The starting design was a 66-residue minibinder set against a polymer-forming cytoskeletal protein from Desulfovibrionaceae, possibly a single domain of it. All structures and outcomes here were computed, with each change judged from a predicted interface rather than measured.

Target sequence: MARDEINAFLGAGTNYHGKLHFQGAVRIDGNFQGEVVSEGTLVIGQDAVVDGQVKVGQLVLSGRIKGEVEAKNKVVLHKTANLQGNIRTPVLVVEEGAVLEGELVMGSLDTVASVKPQKDSDQS

Starting design: DEEEEEVVEGIIFRKNGSFEITAEAMKKFMERGEKEGERLMKRAIARWMARRGKYRMKFKFKYRSQ

Predicted structure:
Amino acid sequence: MARDEINAFLGAGTNYHGKLHFQGAVRIDGNFQGEVVSEGTLVIGQDAVVDGQVKVGQLVLSGRIKGEVEAKNKVVLHKTANLQGNIRTPVLVVEEGAVLEGELVMGSLDTVASVKPQKDSDQS
Amino acid sequence: DEEEEEVVEGIIFRKNGSFEITAEAMKKFMERGEKEGERLMKRAIARWMARRGKYRMKFKFKYRSQ
Repeated sequence: MARDEINAFLGAGTNYHGKLHFQGAVRIDGNFQGEVVSEGTLVIGQDAVVDGQVKVGQLVLSGRIKGEVEAKNKVVLHKTANLQGNIRTPVLVVEEGAVLEGELVMGSLDTVASVKPQKDSDQS
Repeated sequence: DEEEEEVVEGIIFRKNGSFEITAEAMKKFMERGEKEGERLMKRAIARWMARRGKYRMKFKFKYRSQ
């Protein structure tokens, strides 16, 4: 039976290109060229290289991305991450050591009301 | 309560060396104008990085909203 509870695993030493659509979580440890589309979580391992467009719910990056990233909820750049290109996300977490070269674009097309404004709360 | 996070002008800096930028923080910075907002954000991040050692980070910040 399917033992990939994470949904899918693109292993090291492999090359993929095209469009990847998924639900849940996917881990990429190989090379991918093309477009990744999901509402779920994409995890990119330390040795992985992704070239193209990534449109996901959450991105957790330890490897390299070249291209465009759109995350509906959050992008996390781990210490070994290298992202070259543009990021659109309501939340960006950057760990010490990560490399980001390009533009960070933040904003709401509809609403990003998952976070309550409580800082400074000018007298709530 | 002692989570030891430091909030500097809306950017959250954590003890493990990570930092977090939200769209709300970006909006606050950009309310003073895009150039000034970007300058302040870069300054806050650079000061944090200087206190923790060396980083190699290049940022350009944009806020896209009406």

The binder held the target mainly through backbone hydrogen bonds along strand edges. On one side, F19 and I21 in its third strand and A23 in its first helix paired with target V94, L92 and P90. On the other, K58, K60, K62 and R64, running from a loop into its fourth strand, paired with the target stretch from L100 to M106. Hydrophobic side chains, including I21, M26, F59 and F61, covered target L100, L104 and M106. Throughout, residues numbered up to 66 are the binder's, and higher numbers are the target's.

## Trial 1: F29I and M57L

With F29I and M57L, the binder scored above the starting design, and both swaps were kept. In the loop, M57 had rested against target V94, whereas L57 reached both V94 and L100, so the branched side chain may have filled this hydrophobic patch better. Position 29, in the first helix, made no lasting target contact in either form. Neither swap was tested alone.

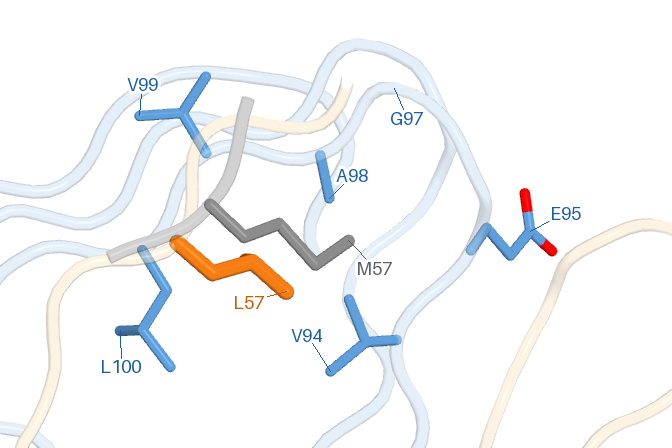
M57L near target V94 and L100, with the old side chain in gray, the new one in orange and target residues in blue. Only one of the repeated predictions is pictured each time, with dashes for its possible hydrogen bonds; the discussion ignores those that don't recur across predictions.

## Trial 2: K60R

K60R ranked level with the best design so far and was not kept. Both residues, in the fourth strand, hydrogen-bonded to target G102 and L104 through the backbone, which exchanging one long, positive side chain for another need not disturb.

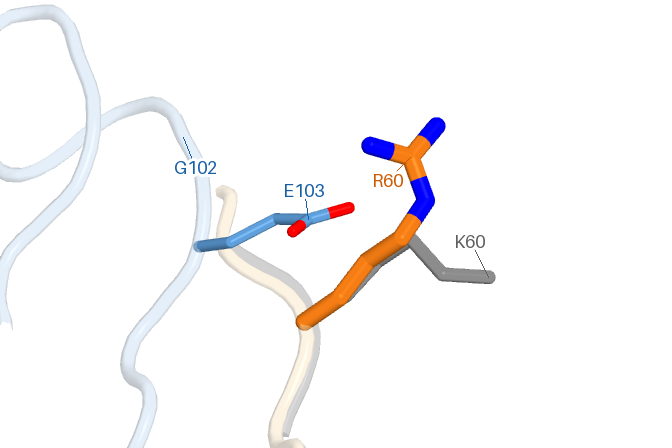
K60R beside target G102 and E103.

## Trial 3: E20N and R56E

E20N with R56E gave a poorer predicted binder, and the pair was dropped. E20 in the third strand had lain across target V91 and V93, and loop residue R56 against V99. The variant could not be placed reliably, so its contacts are unknown. Asparagine may cover the valines less well, or a new negative charge may suit this acidic region poorly.

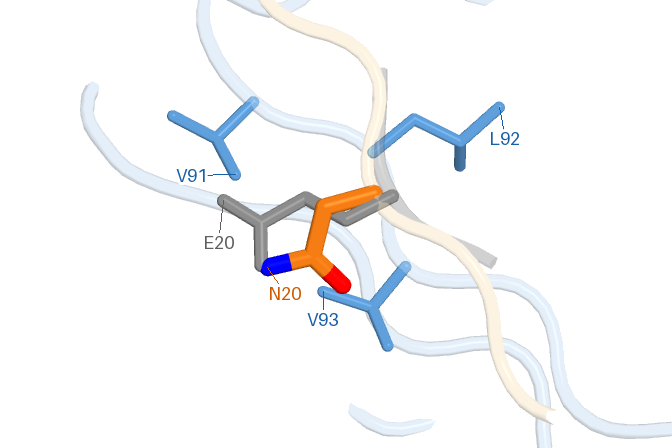
E20N beside target V91, L92 and V93.

## Trial 4: A44I

Predicted binding was stronger with A44I, which joined the best design so far. Neither residue at this second-helix position had a stable contact with the target, so direct contacts do not explain the gain. The larger side chain may have improved the binder's own packing.

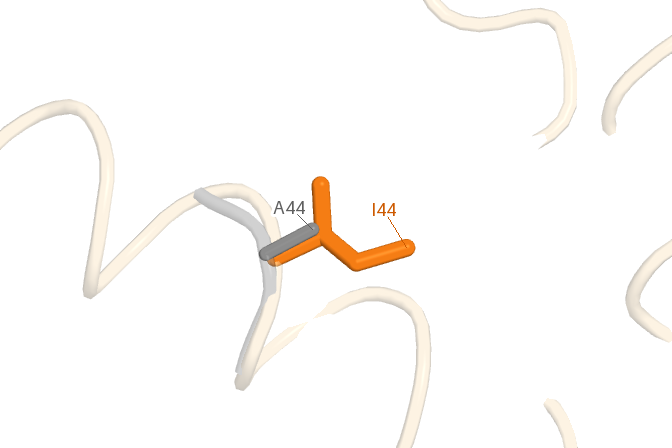
A44I, with the old binder overlaid on the new pose and no target residue close enough to draw.

## Trial 5: K54E and K62V

Together, K54E and K62V left the ranking essentially unchanged and were set aside. In the loop, K54 had touched target E96, while E54 formed a backbone hydrogen bond with G97. V62 gave up the lysine's salt bridge to target E103, met V105 instead and preserved the backbone bonds to L104 and M106. The salt bridge therefore seemed dispensable, although the swaps could have offset each other.

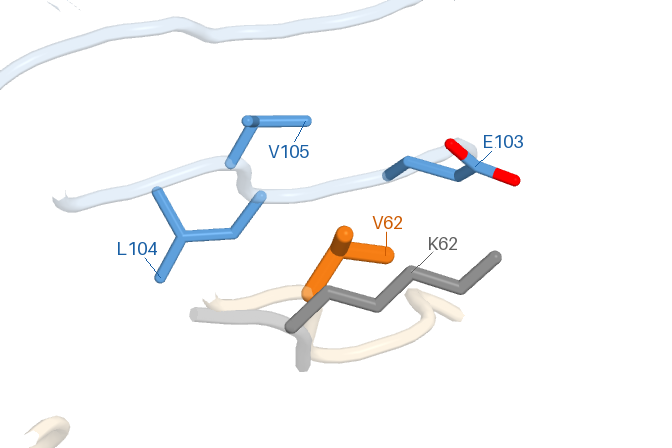
K62V beside target E103, L104 and V105, with the old binder overlaid on the new pose.

## Trial 6: Y63F

Y63F scored on a par with the best design so far and was not retained. The fourth-strand ring lay against target M106 and G107 with or without its hydroxyl, suggesting that this group added little. Elsewhere, binder K58 lost contact with target E101.

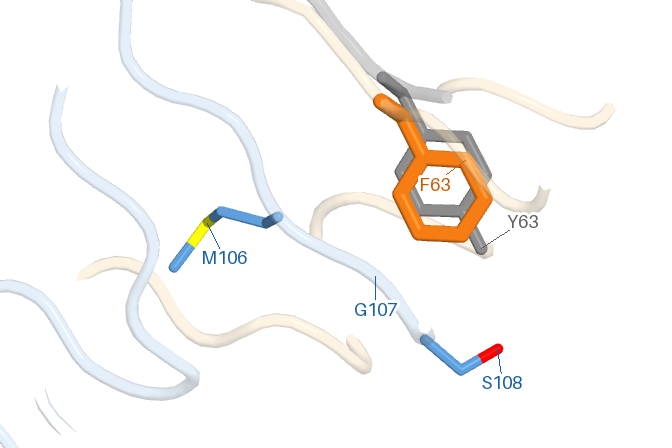
Y63F beside target M106, G107 and S108.

## Trial 7: K35L and R56V

The variant carrying K35L and R56V was an equivalent predicted binder, so neither swap was adopted. Position 35, in the second helix, did not engage the target. R56 had only grazed target A98, V99 and L100, and the compact V56 settled against G97 and A98 without evident benefit.

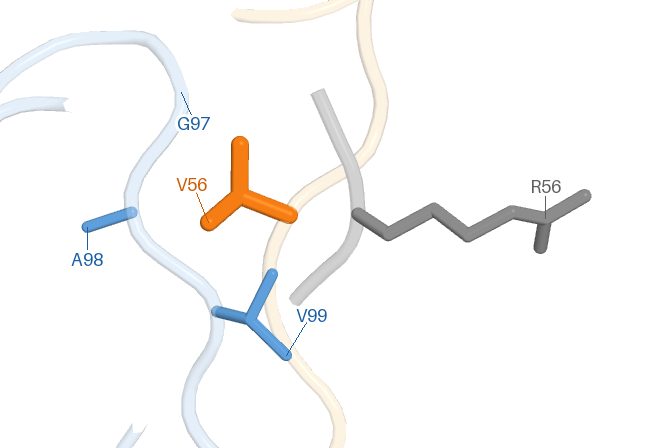
R56V beside target G97, A98 and V99.

## Trial 8: A23P, K58Y, F59Y and Q66I

A23P, K58Y, F59Y and Q66I together ranked far lower and were discarded. No dependable pose emerged. A23 had shared a backbone hydrogen bond with target P90, and proline lacks the amide hydrogen to donate such a bond. K58 had paired with target L100 and G102, and F59 had covered L100, where a hydroxyl might be unwelcome. Q66 had no persistent contact. The loss could not be assigned to any one swap.

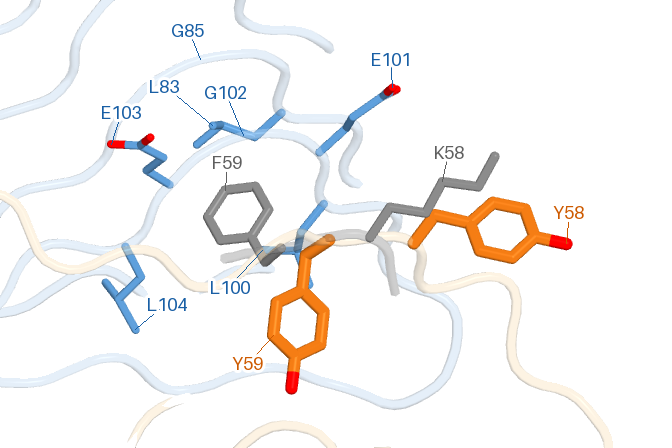
K58Y and F59Y near target L100 to L104, with the variant overlaid on the earlier design's pose.

## Trial 9: R14E and K54W

Combining R14E with K54W weakened predicted binding, and both were dropped. Position 14, in the second strand, stayed clear of the target, while W54 lost the lysine's contact with target E96. Both swaps made the binder more negative, a possible drawback near an acidic loop. However, K54E had been tolerated in trial 5, so charge alone is an uncertain explanation.

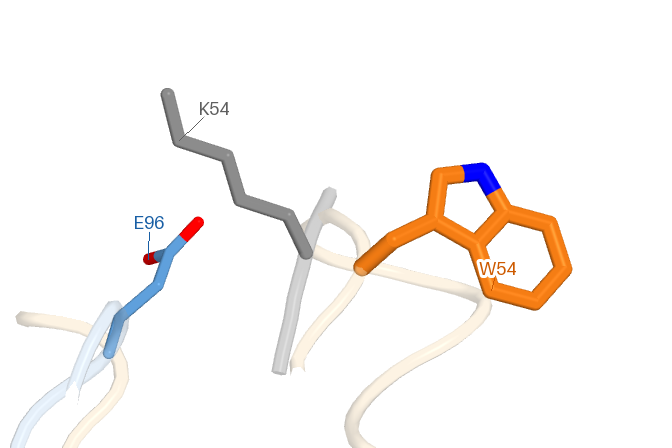
K54W near target E96.

## Trial 10: K60R

K60R, now tried in the design containing A44I, again made no appreciable difference to the ranking and was left out. The backbone bonds to target G102 and L104 persisted as before.

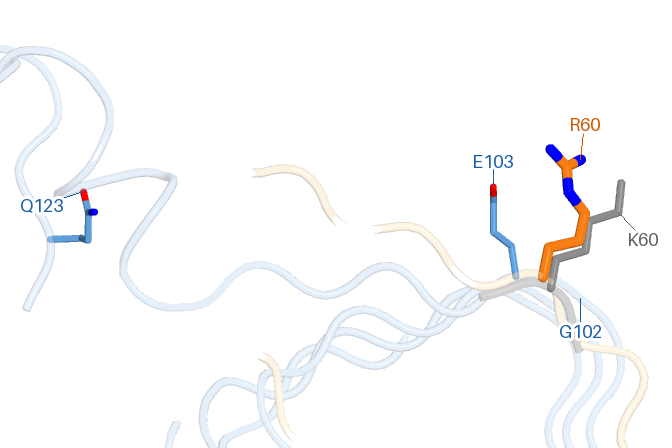
K60R with target G102, E103 and Q123.

## Trial 11: S18E and A23I

The design with S18E and A23I scored below the best design so far and was not carried forward. In the third strand, E18 added contact with target V93 but put a negative charge beside E95, which serine had touched without that penalty. I23 kept the backbone bond to target P90 and extended to M106 and G107, while binder G17 gained a backbone bond to E96. Charge repulsion or crowding by the isoleucine may have outweighed the added contacts.

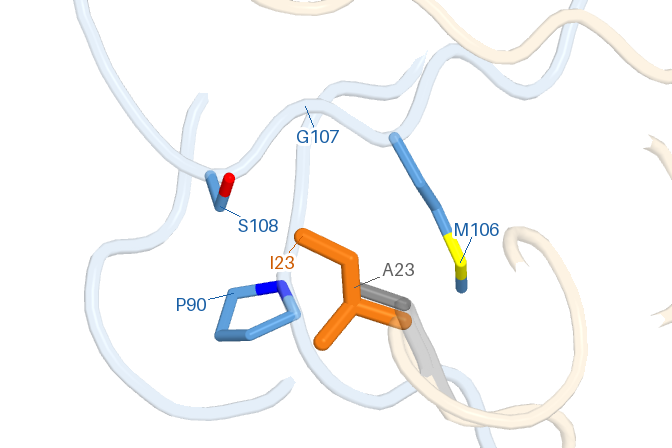
A23I beside target P90, M106, G107 and S108.

## Trial 12: T22Q

Predicted binding held steady with T22Q, and the swap was not taken up. At the end of the third strand, threonine had merely brushed target P90, V91 and M106. The longer glutamine made firmer contact with V91, apparently too little to matter alone.

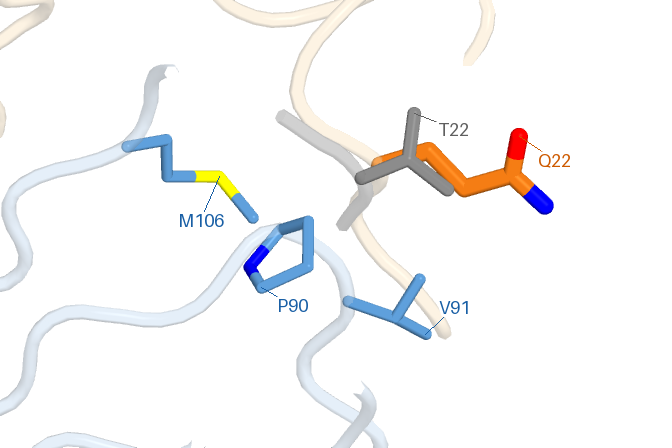
T22Q beside target P90, V91 and M106.

## Trial 13: A50K

A50K ranked about even with the best design so far, which stayed unchanged. Neither side chain at this second-helix position engaged the target, consistent with a site that tolerates a long, charged residue.

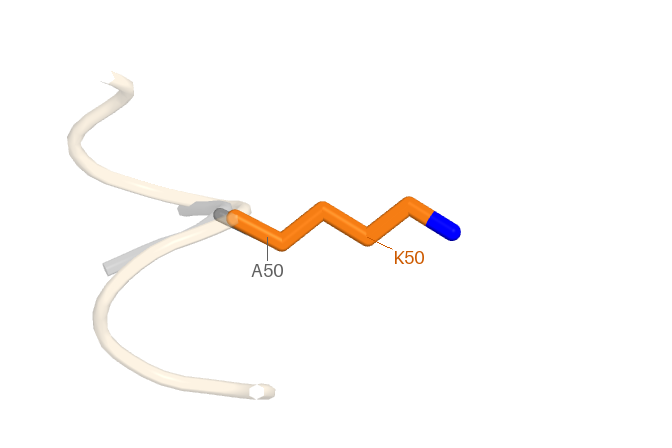
A50K, with no target residue close enough to draw.

## Trial 14: F19L, R52H, Y63V and R64K

F19L, R52H, Y63V and R64K produced a far poorer predicted binder, and none was kept. The variant had no reliable placement. F19 and Y63 had laid aromatic rings against target V94 and M106, respectively, and R64 had contacted V105 while pairing with M106. R52, in the second helix, had formed a salt bridge with target E96. Smaller hydrophobic side chains and a mostly neutral histidine could have weakened both sides of the interface, but their effects were not separated.

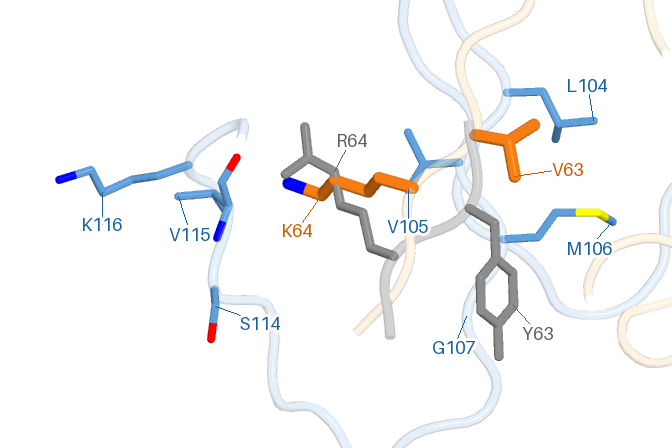
R64K and Y63V near target L104 to G107, with the variant overlaid on the earlier design's pose.

## Trial 15: E4V, T22Q, A50K and Y63F

With E4V, T22Q, A50K and Y63F, the binder scored far above the best design so far, and all four were carried forward. Q22 again met target V91, while loop position 4 and helix position 50 stayed out of contact.

The ring at position 63 moved from target M106 and G107 to L104, a hydrophobic partner well suited to phenylalanine. The fourth strand had slid by two residues, so that K60 paired with target L100 and G102, K62 with G102 and L104, and R64 with L104 and M106. This new register may underlie the gain. T22Q, A50K and Y63F had each been neutral alone, and E4V was never isolated, so either E4V or the combination could be responsible.

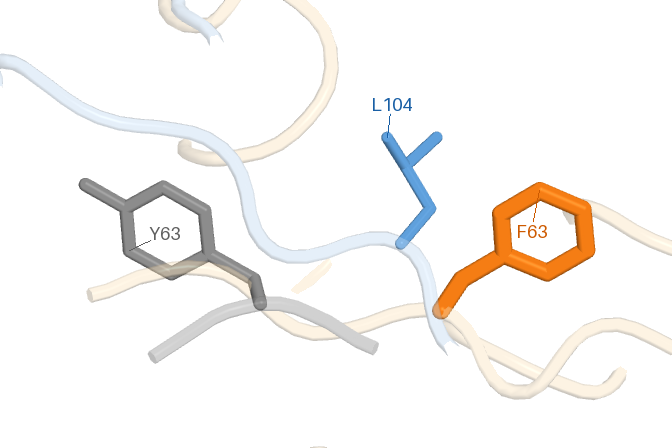
Y63F beside target L104, with the old binder overlaid on the new pose.

## Trial 16: S65A

S65A was a comparable predicted binder and was not adopted. Serine, in the fourth strand, had only skimmed target M106, and alanine made no lasting contact, so there was probably little to lose.

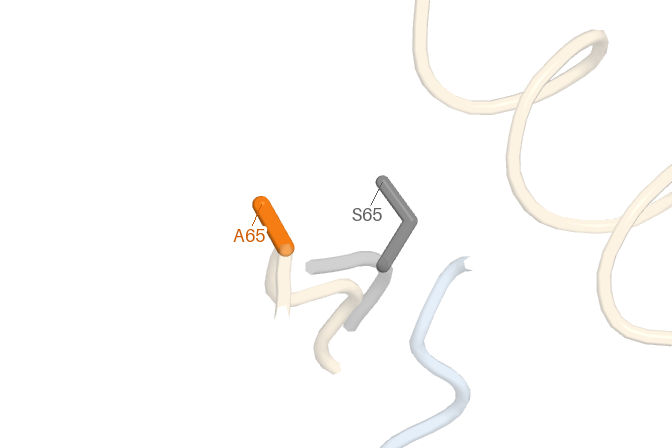
S65A, with the old binder overlaid on the new pose and no target residue close enough to draw.

## Trial 17: G17D, I21W, E34L and R52A

Predicted binding was much weaker with G17D, I21W, E34L and R52A, and the set was dropped. Its pose was too uncertain to give contacts. G17 had lightly touched target V94 and E96, so aspartate might bring like charges together, while R52A removed the salt-bridge partner of E96. I21 had paired with target L92 and fitted against M106, where tryptophan may be too bulky. E34 had no target contact. Any of these swaps could have contributed.

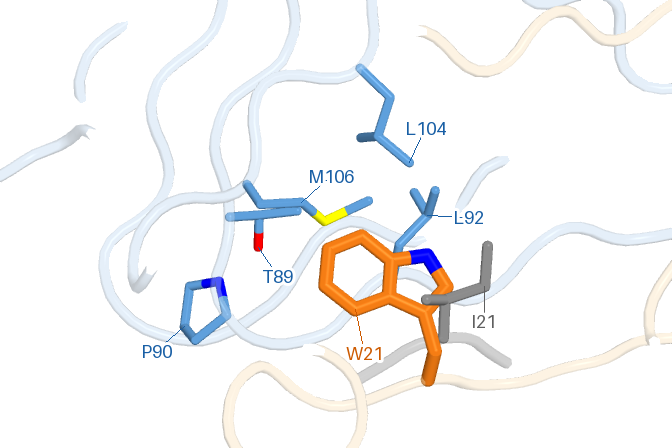
I21W among target T89, P90, L92, L104 and M106.

## Trial 18: E34G

E34G alone ranked far lower and was discarded. Position 34 made no stable target contact before or after, but binder M26 lost its contact with target L104, while K54 gained one with E96. Glycine tends to destabilize helices, so it may have loosened the second helix and shifted the neighboring interface.

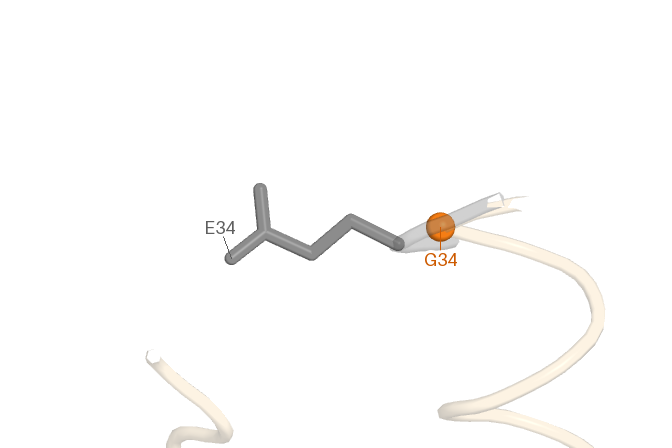
E34G, with the old binder overlaid on the new pose and no target residue close enough to draw.

## The final design and the target's preferences

The best design overall came from trial 15 and carried E4V, T22Q, F29I, A44I, A50K, M57L and Y63F. It ranked far higher than the start, with a confidently predicted interface.

Final design: DEEVEEVVEGIIFRKNGSFEIQAEAMKKIMERGEKEGERLMKRIIARWMKRRGKYRLKFKFKFRSQ

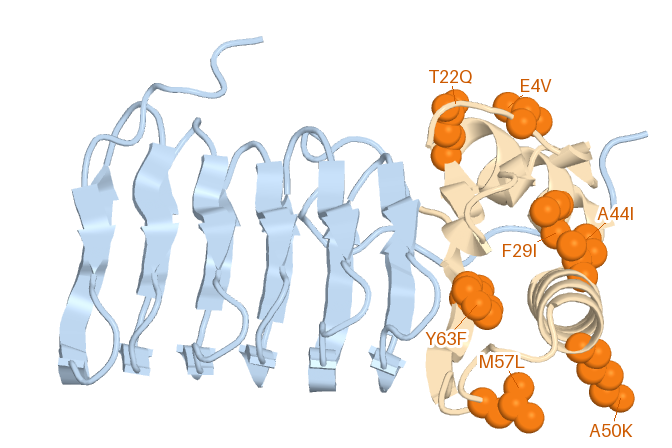
The final complex, with the target in pale blue, the binder in pale orange and side chains that differ from the start as orange spheres.

The predictions favored backbone pairing along both target segments, with binder positions 19, 21 and 23 meeting P90 to V94, and positions 60, 62, 64 and 66 meeting L100 to M106. Hydrophobic side chains filled out this framework: F19 and F59 at target V94, F59 and F61 at L100, M26 and F63 at L104, and I21, A23 and M26 at M106. Long polar side chains at 20 and 22 covered target V91, and arginines at 52 and 64 complemented E96 and E103.

The predictions argued against glycine at helix position 34, and the gain from A44I likewise showed that residues outside the interface can matter. More tentatively, because these swaps came in groups, they disfavored acidic residues near target E95 and E96, loss of R52, shortening E20, proline or extra bulk at 23, tryptophan at 21, and smaller replacements for the rings at 19 and 63.